Shaping a nanobody against a DUF6960 family protein

An arginine on a loop of the target, a DUF6960 family protein from Paenibacillaceae, gave this site its character: it met the starting nanobody both as a charge for acidic residues and as a surface for an aromatic ring. Every effect on binding, like every structure, came from computation rather than measurement.

The target sequence: MAGTWGIYPWFEEDGEELIDERHRDEFRRLKPYGKIFRCVGERDEFIEVQYNDHSYLVKPQLFKKVPTPKFNFGDTIRLRKKPEVIGTISEINWHNQTEKEMYFIEVDGKKKSSRYFSEDLISMEGE

The starting binder: QVQLQESGGGLVQAGGSLRLSCAASGGISSIKIMAWFRQAPGKAREFAAGITAGGSDTDYEDSVKGRFTISRDNAKNTMYLQMNSLKPEDTAVYYCAAGRYPNFFRNYFDDEYDYWGKGTQVTVSS

Structure prediction before any mutation:
Amino acid sequence: MAGTWGIYPWFEEDGEELIDERHRDEFRRLKPYGKIFRCVGERDEFIEVQYNDHSYLVKPQLFKKVPTPKFNFGDTIRLRKKPEVIGTISEINWHNQTEKEMYFIEVDGKKKSSRYFSEDLISMEGE
Amino acid sequence: QVQLQESGGGLVQAGGSLRLSCAASGGISSIKIMAWFRQAPGKAREFAAGITAGGSDTDYEDSVKGRFTISRDNAKNTMYLQMNSLKPEDTAVYYCAAGRYPNFFRNYFDDEYDYWGKGTQVTVSS
């Protein structure tokens, strides 16, 4: 479980008891469905999942594994079609119809409304 | 498989109200999210409001917040859009959409929705 990536498509109708109460309200406000989490460990009947720099304890039955994303939160990237545009990864989500991760980025401290797939982005580390 | 039928559109004066309905039929058990999109003349189709299938969570485009209310009647498998304080810029074809995958906060993107109605015209006169 630890080191895997997945979606956790939790809705209120699934039951709040699936989410450990310490971060339940934060997880509710996150609106977790569609987001790609990294599972970082297990604790009793829960798994610990991370989104960006926040962690949550959730019961494992809704966790659905996805491939490891090509980029991680905070990675510096360029747009392939506009290489002068440099941004950082701020959101990582799952696009169910194409079964691929998609990204949202920040440029100059502002979140862009466009979504990007991995082929639209170039890592700055490959200089 | 899933069929969506909009109703309740029409002509209304500015400041008025309308209630749109979207009846869902067919393989509806697979639907996780529903939404209203609208397309004004000469503009792209845009998200207006979305709701989870259980009705517990909603989201709205900023321009309609406080004026529009989305809801569901689970017994009738019908989604509603109550539109109050209507403005001429609300004039558009309104589309009902439904999706099988739980990507609610990404409701802004058409390709997140699997099923679409044919639309109902709303015209707001000044």
């Amino acid at each position: 479980m630890a080191g895997t990536w997945g979606i956790y498509p939790w809705f209120e109708e699934d039951g709040e008891e699936l989410i450990d109460e310490r971060h339940r309200d934060e997880f509710r406000r996150l609106k977790p469905y569609g987001k790609i989490f990294r599972c970082v460990g297990e604790r009793d009947e829960f798994i610990e999942v991370q989104y960006n720099d926040h962690s949550y304890l959730v019961k494992p039955q809704l966790f659905k594994k996805v491939p490891t994303p090509k980029f991680n939160f905070g990675d510096t990237i360029r747009l392939r079609k506009k290489p002068e545009v440099i941004g950082t990864i701020s959101e990582i989500n799952w696009h169910n119809q194409t079964e691929k991760e998609m990204y949202f980025i920040e440029v100059d401290g502002k979140k862009k409304s466009s979504r990007y797939f991995s082929e639209d982005l170039i890592s700055m580390e490959g200089e | 498989q899933v069929q969506l039928q909009e109703s309740g559109g029409g002509l209304v004066q500015a400041g008025g109200s309308l209630r749109l309905s979207c009846a869902a039929s067919g393989g509806i058990s697979s639907i996780k999210i529903m939404a209203w999109f609208r397309q004004a003349p000469g503009k792209a189709r845009e998200f207006a409001a979305g709701i989870t299938a259980g009705g517990s969570d909603t989201d709205y485009e900023d321009s309609v917040k406080g004026r529009f209310t989305i809801s569901r009647d689970n017994a009738k498998n019908t989604m509603y859009l109550q539109m109050n304080s209507l403005k001429p810029e609300d004039t558009a074809v309104y589309y009902c959409a439904a999706g099988r995958y739980p990507n609610f906060f990404r409701n802004y993107f058409d390709d997140e929705y699997d099923y679409w109605g044919k639309g109902t015209q709303v015209t707001v006169s000044s």

Numbering ran sequentially along each chain, with no antibody scheme. That arginine, R115, faced the binder's CDR3, which also reached target H95, N96 and Q97 and shared a patch around target F11 and Y33 with CDR2. Each trial altered the best design so far, the parent sequence.

Trial 1. D57S, F105V and F109Y came together. Binder D57 had formed a salt bridge with target K31 and a hydrogen bond to Y33, while F105 lay against target N93 and F109 against target F104 and R115. Computed binding went down. No reliable pose emerged, so the new contacts were unknown, though losing the aspartate's charge was a plausible cause.

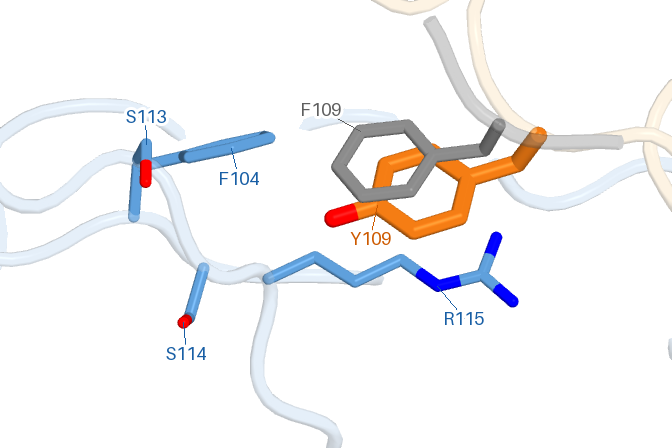
F109Y near target F104 and R115, with the old side chain gray, the new one orange and target residues blue. Here and below, any dashes link polar atoms that lie close in one sampled model; the description keeps to bonds found in a majority of the models.

Trial 2. The substitutions were D57F, P102T, N103T and D114T. Besides D57's salt bridge, this involved P102, which nestled against target P9, F11 and Y33 and bonded backbone to backbone with G34; binder N103 and D114 only grazed the target. Predicted affinity was lower. The binder's placement was uncertain, but removing proline may have loosened a loop shaped for that patch.

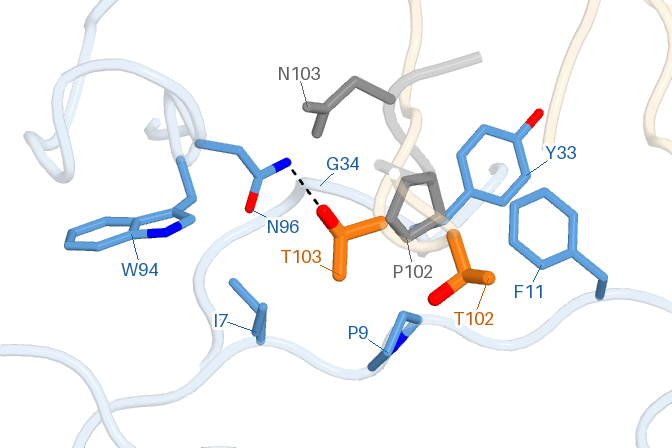
P102T and N103T among target P9, F11, Y33 and G34.

Trial 3. G54P and F109V accompanied D111S and E112Y. G54 skirted target E13, F109 leaned on target R115, and both acids formed salt bridges with that arginine. Computed binding went down sharply, leaving no dependable pose. Stripping the arginine of its acidic partners and its aromatic neighbour at once probably contributed.

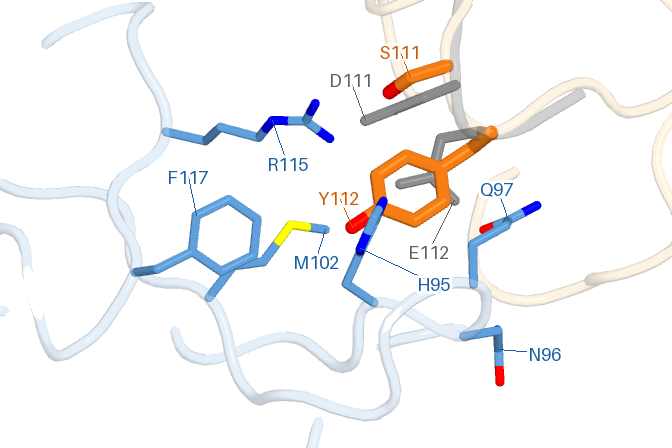
E112Y and D111S, laid onto the parent's pose, near target H95, Q97 and R115.

Trial 4. Next came Y101F, R106T, F109W and D111Q. Y101 had rested on target N96, R106 had no lasting partner, and F109 and D111 both engaged target R115, with D111 also hydrogen bonding to target H95 and Q97. The set was predicted to impair binding. Its geometry was unresolved, but glutamine could not supply a salt bridge, which may have mattered.

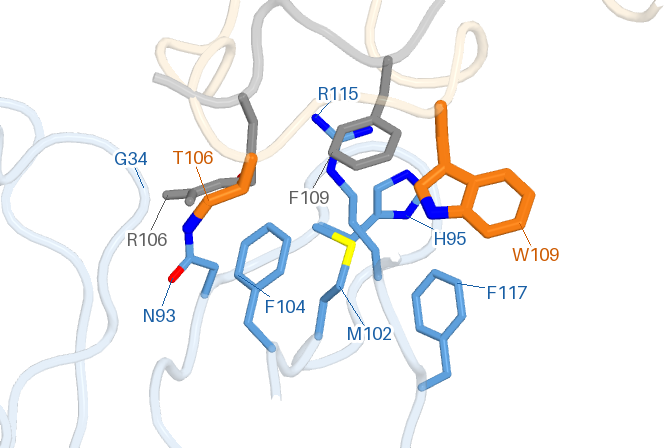
F109W and R106T with target N93, H95, F104 and R115.

Trial 5. Y101K alone replaced the CDR3 ring lying on target N96. Predicted affinity was lower, and no pose could be trusted. A charged, flexible lysine perhaps suited this packing position poorly.

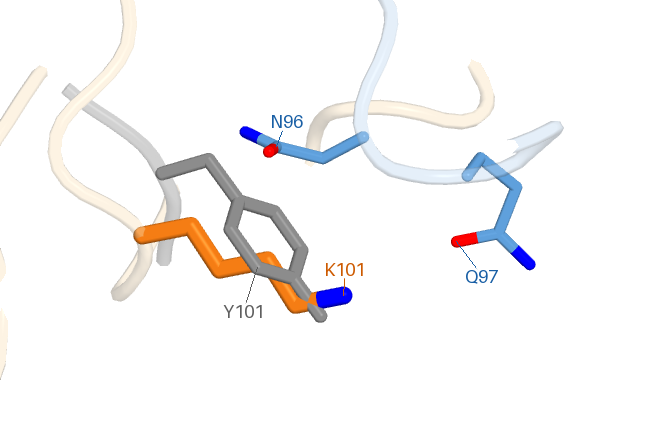
Y101K beside target N96 and Q97.

Trial 6. D57N turned the CDR2 acid facing target K31 and Y33 into an amide. Computed binding went down. The new contacts were uncertain, but asparagine kept the size and could still hydrogen bond, pointing to the lost charge as the likely reason.

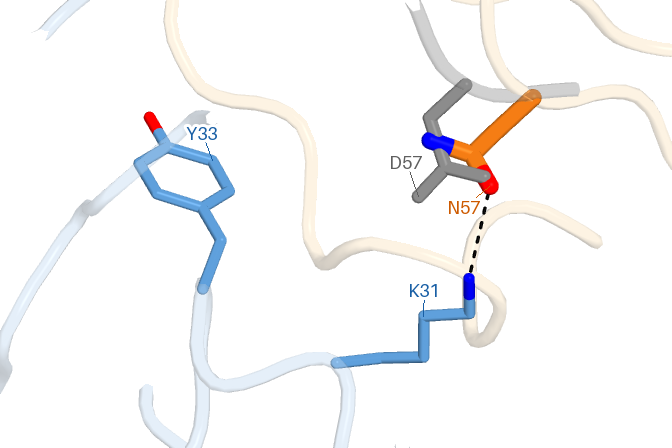
D57N beside target K31 and Y33.

Trial 7. This trial combined T52D, N103S, Y113F and D114Y. T52 had sat against target F11, N103 brushed the surface around target G34, and Y113 and D114 brushed target Q97. Predicted affinity was far lower. Without a settled pose, the cost of putting a charge against an aromatic ring remained only one possible explanation.

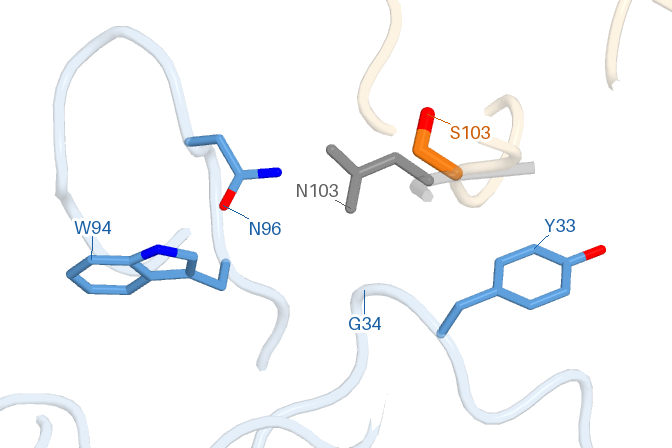
N103S among target Y33, G34, W94 and N96.

Trial 8. D57S returned by itself, shortening the partner of target K31 and Y33. It was predicted to impair binding and gave no clear pose. Like asparagine, serine was polar but neutral, strengthening the inference that charge mattered here.

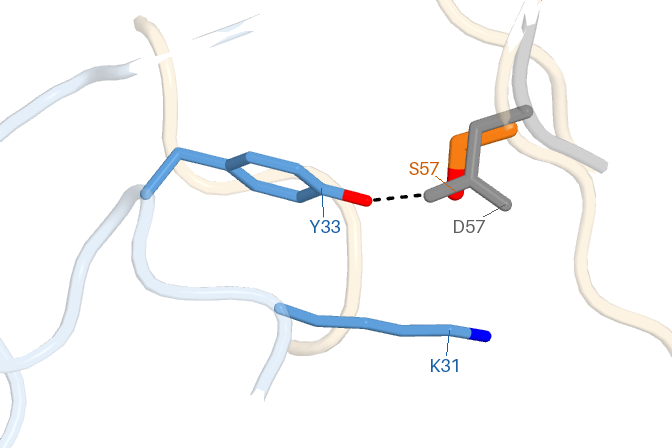
D57S with target K31 and Y33.

Trial 9. G54Y and S56A in CDR2 joined F104R and R106K in CDR3. S56 had touched target E12 and binder F104 had pressed on target Y33; the others made little contact. Computed binding went down. The complex was poorly defined, but arginine may have been an awkward replacement for a ring so near the positive target K31.

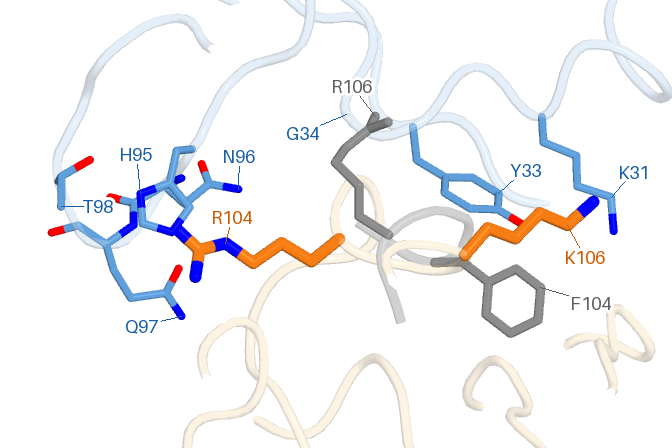
F104R and R106K, laid onto the parent's pose, with target K31, Y33 and H95.

Trial 10. G54E put an acid where glycine had just reached target E13. Predicted affinity was lower, with no credible pose to inspect. Repulsion from target E12 and E13 was possible, as was a need for glycine's backbone freedom.

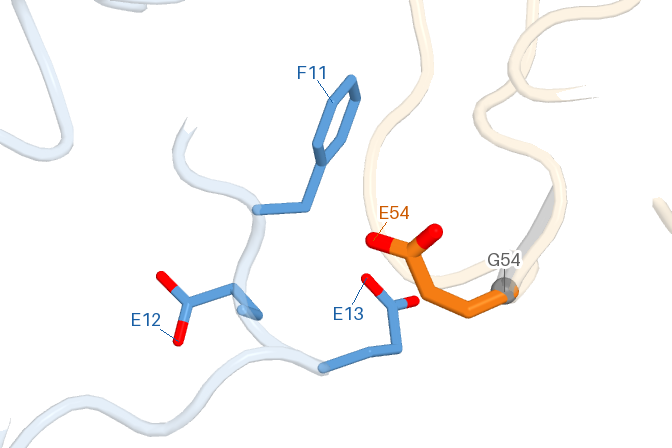
G54E, laid onto the parent's pose, near target F11, E12 and E13.

Trial 11. The set was G55E, F104Y, R106Y and F109L. Binder F104 had met target Y33, and F109 target F104 and R115, while G55 and R106 lacked stable contacts. Computed binding went down. With the placement in doubt and both packing rings altered, no single cause stood out.

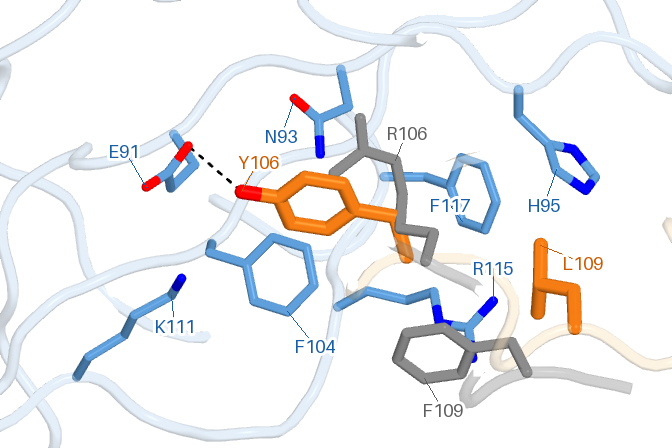
R106Y and F109L with target N93, F104 and R115.

Trial 12. F104V, F105Y, F109M and D111S changed the rings on target Y33, N93 and R115, along with the acid linking target H95, Q97 and R115. Predicted affinity was much lower. No convincing pose remained, perhaps because packing and polar anchoring were disturbed together.

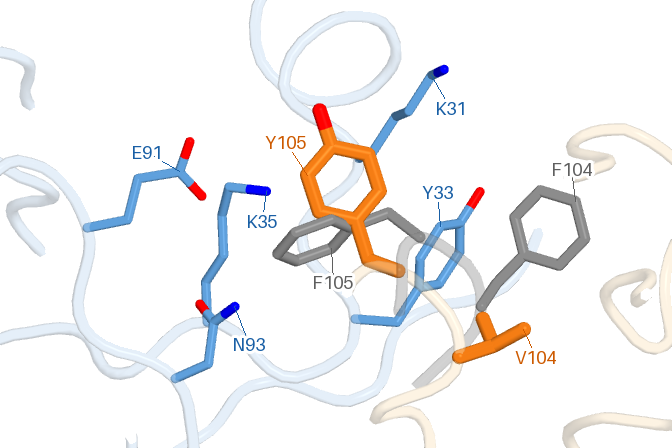
F105Y and F104V near target K31, Y33, K35 and N93.

Trial 13. G55L added bulk at a CDR2 glycine with no regular target partner. The substitution was predicted to impair binding and left the pose uncertain. Contacts offered no explanation; the loop may have needed glycine to turn.

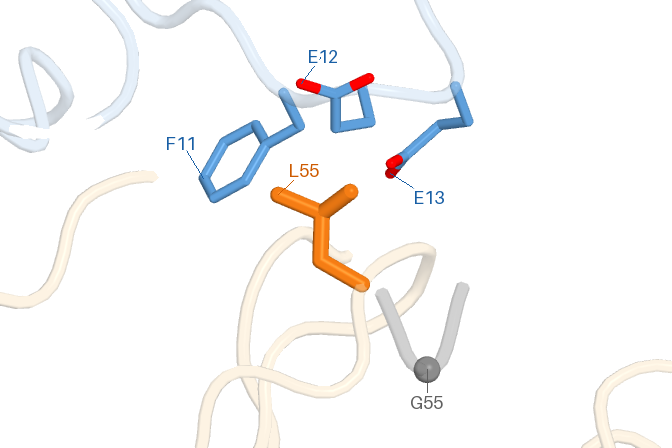
G55L with target F11, E12 and E13.

Trial 14. G55R, F105I, R106I and F109V followed. Only F105 and F109 had held steady contacts, the former with target N93 and the latter with target F104 and R115. Computed binding went down, without an interpretable pose. Branched side chains may have covered less surface than the rings, although replacing G55 could also have been responsible.

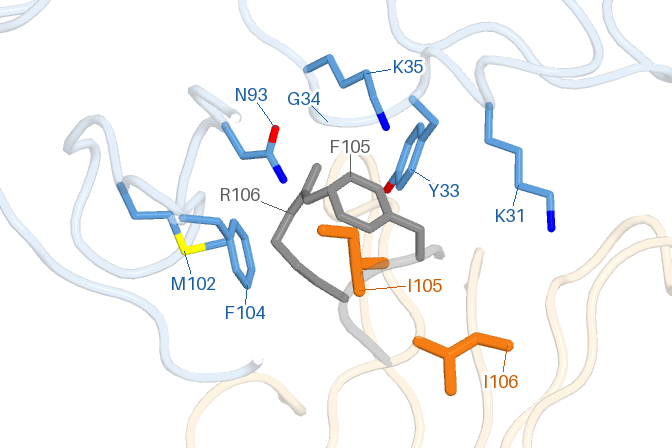
F105I and R106I near target K35, N93, M102 and F104.

Trial 15. R106G removed a CDR3 side chain that had no consistent hold on the target. Predicted affinity was higher, and this became the parent sequence. Glycine found no steady partner either, and binder P102 lost its packing with target P9, so contacts did not explain the gain. Less positive charge or a freer backbone may have helped; earlier substitutions here had always been mixed with others.

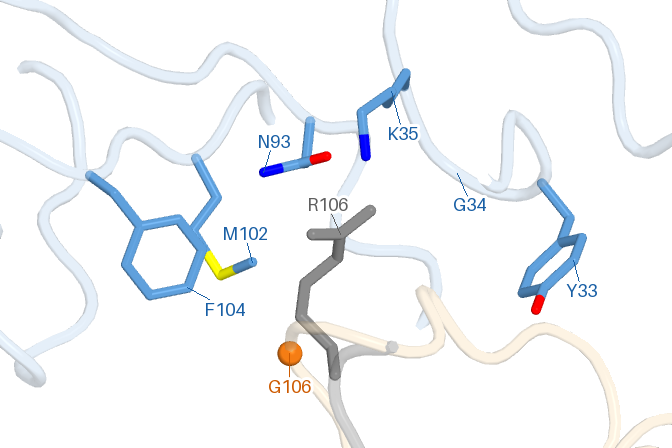
R106G with target Y33, K35, N93 and M102.

Trial 16. T58I, F105E, F109Y and E112L were added. In the new parent sequence, T58 had no steady contact, F105 lay on target K31, F109 lay on target R115, and E112 bonded to target H95, Q97 and R115. Computed binding went up greatly, and the whole set was carried forward. E105 formed a salt bridge with target K35 and fitted against N93, F104 and the like-charged E91. Y109 still lay on target R115 and now hydrogen bonded to its backbone, L112 rested on target H95, and I58 stayed unengaged. Binder F104 also reached target K31, and D111 gained a hydrogen bond to target H95. The new polar contacts plausibly outweighed those lost, though no substitution was isolated, and F109Y had also appeared in trial 1 with the opposite outcome.

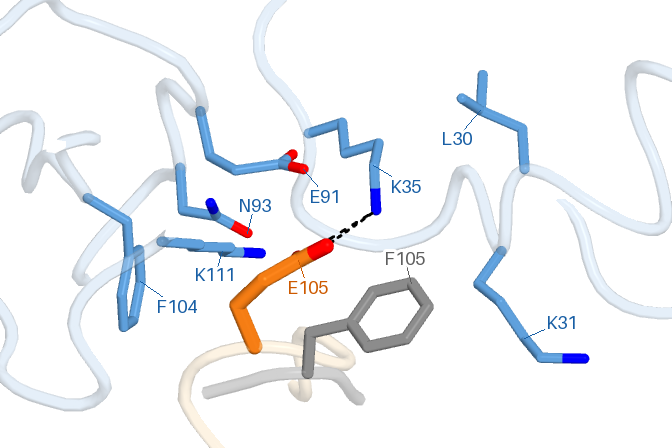
F105E among target K31, K35, E91, N93 and F104.

Trial 17. G54H placed a ring where glycine had only skimmed target E13. Predicted affinity was lower, so the parent sequence stood. Yet H54 lay against target E13 and hydrogen bonded to it, and binder N103 gained contact with target M102. These additions did not explain the loss; taken with G54E, it suggested that the loop favored glycine's flexibility.

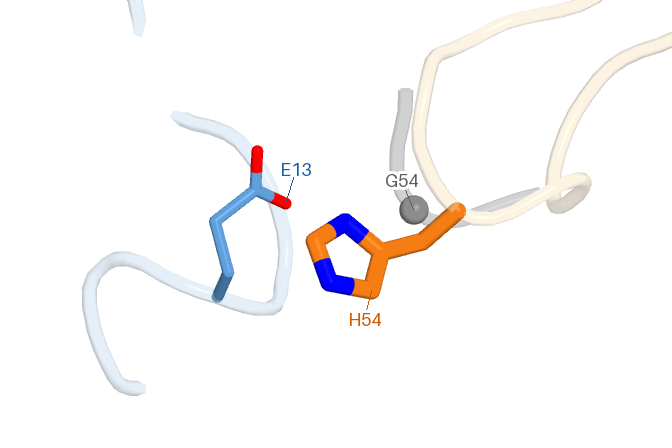
H54, introduced by G54H, beside target E13.

Trial 18. R100K and Y101L came with the reversion L112E. R100 had lacked a steady partner, Y101 touched target N96, and L112 touched target H95. The combination was predicted to improve binding and was kept. L101 settled among target I7, G34, W94 and N96, E112 regained its salt bridge with target R115, and K100 merely grazed target N96. Binder P102 gained a backbone hydrogen bond with target G34, and N103 a hydrogen bond to target N93. D57 packed against target Y33 but lost its salt bridge to K31. Broader nonpolar packing and the restored charge pair probably helped, in unknown shares.

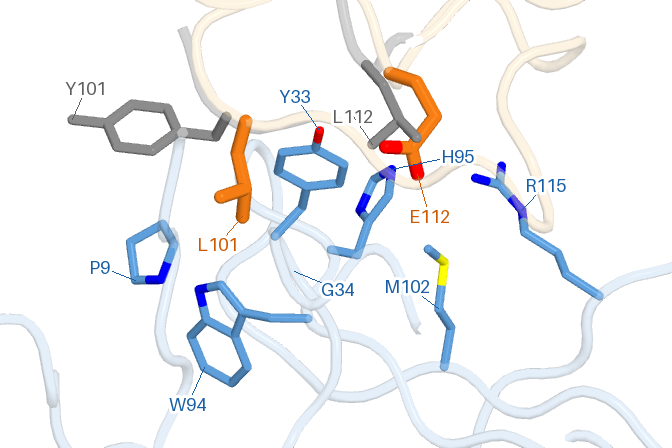
Y101L and L112E with target G34, W94, H95 and R115.

The best design was that of trial 18, carrying T58I, R100K, Y101L, F105E, R106G and F109Y, with predicted affinity far higher than at the start.

Its sequence: QVQLQESGGGLVQAGGSLRLSCAASGGISSIKIMAWFRQAPGKAREFAAGITAGGSDIDYEDSVKGRFTISRDNAKNTMYLQMNSLKPEDTAVYYCAAGKLPNFEGNYYDDEYDYWGKGTQVTVSS

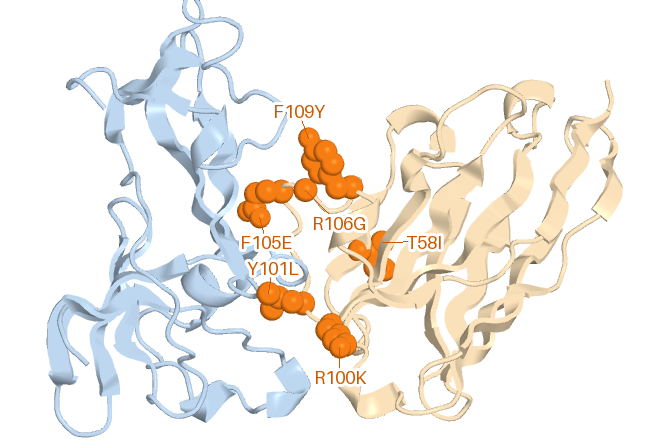
The whole final complex, with the target pale blue, the binder pale orange and side chains that differ from the start as orange spheres.

What, then, did this target want? The predictions favored an interface carried mainly by CDR3. Around target R115, that meant acids at binder 111 and 112, the former also bonding to target H95 and Q97, and a tyrosine at 109 reaching the arginine's backbone. Across target I7, F11, Y33 and W94, it meant nonpolar shapes: leucine at binder 101, proline at 102 and phenylalanine at 104. Between these regions, binder N103 and E105 hydrogen bonded to target N93, with E105 also pairing with target K35. Most of these preferences rested on grouped substitutions and modelled contacts.

Single substitutions spoke more directly: the predictions favored aspartate at binder 57, although its salt bridge was absent from the final model, and glycine at 54, 55 and 106. They argued against lysine at 101 and, less directly, against neutralizing D111 or replacing several CDR3 rings with non-aromatic side chains at once, except as part of a set that supplied new contacts.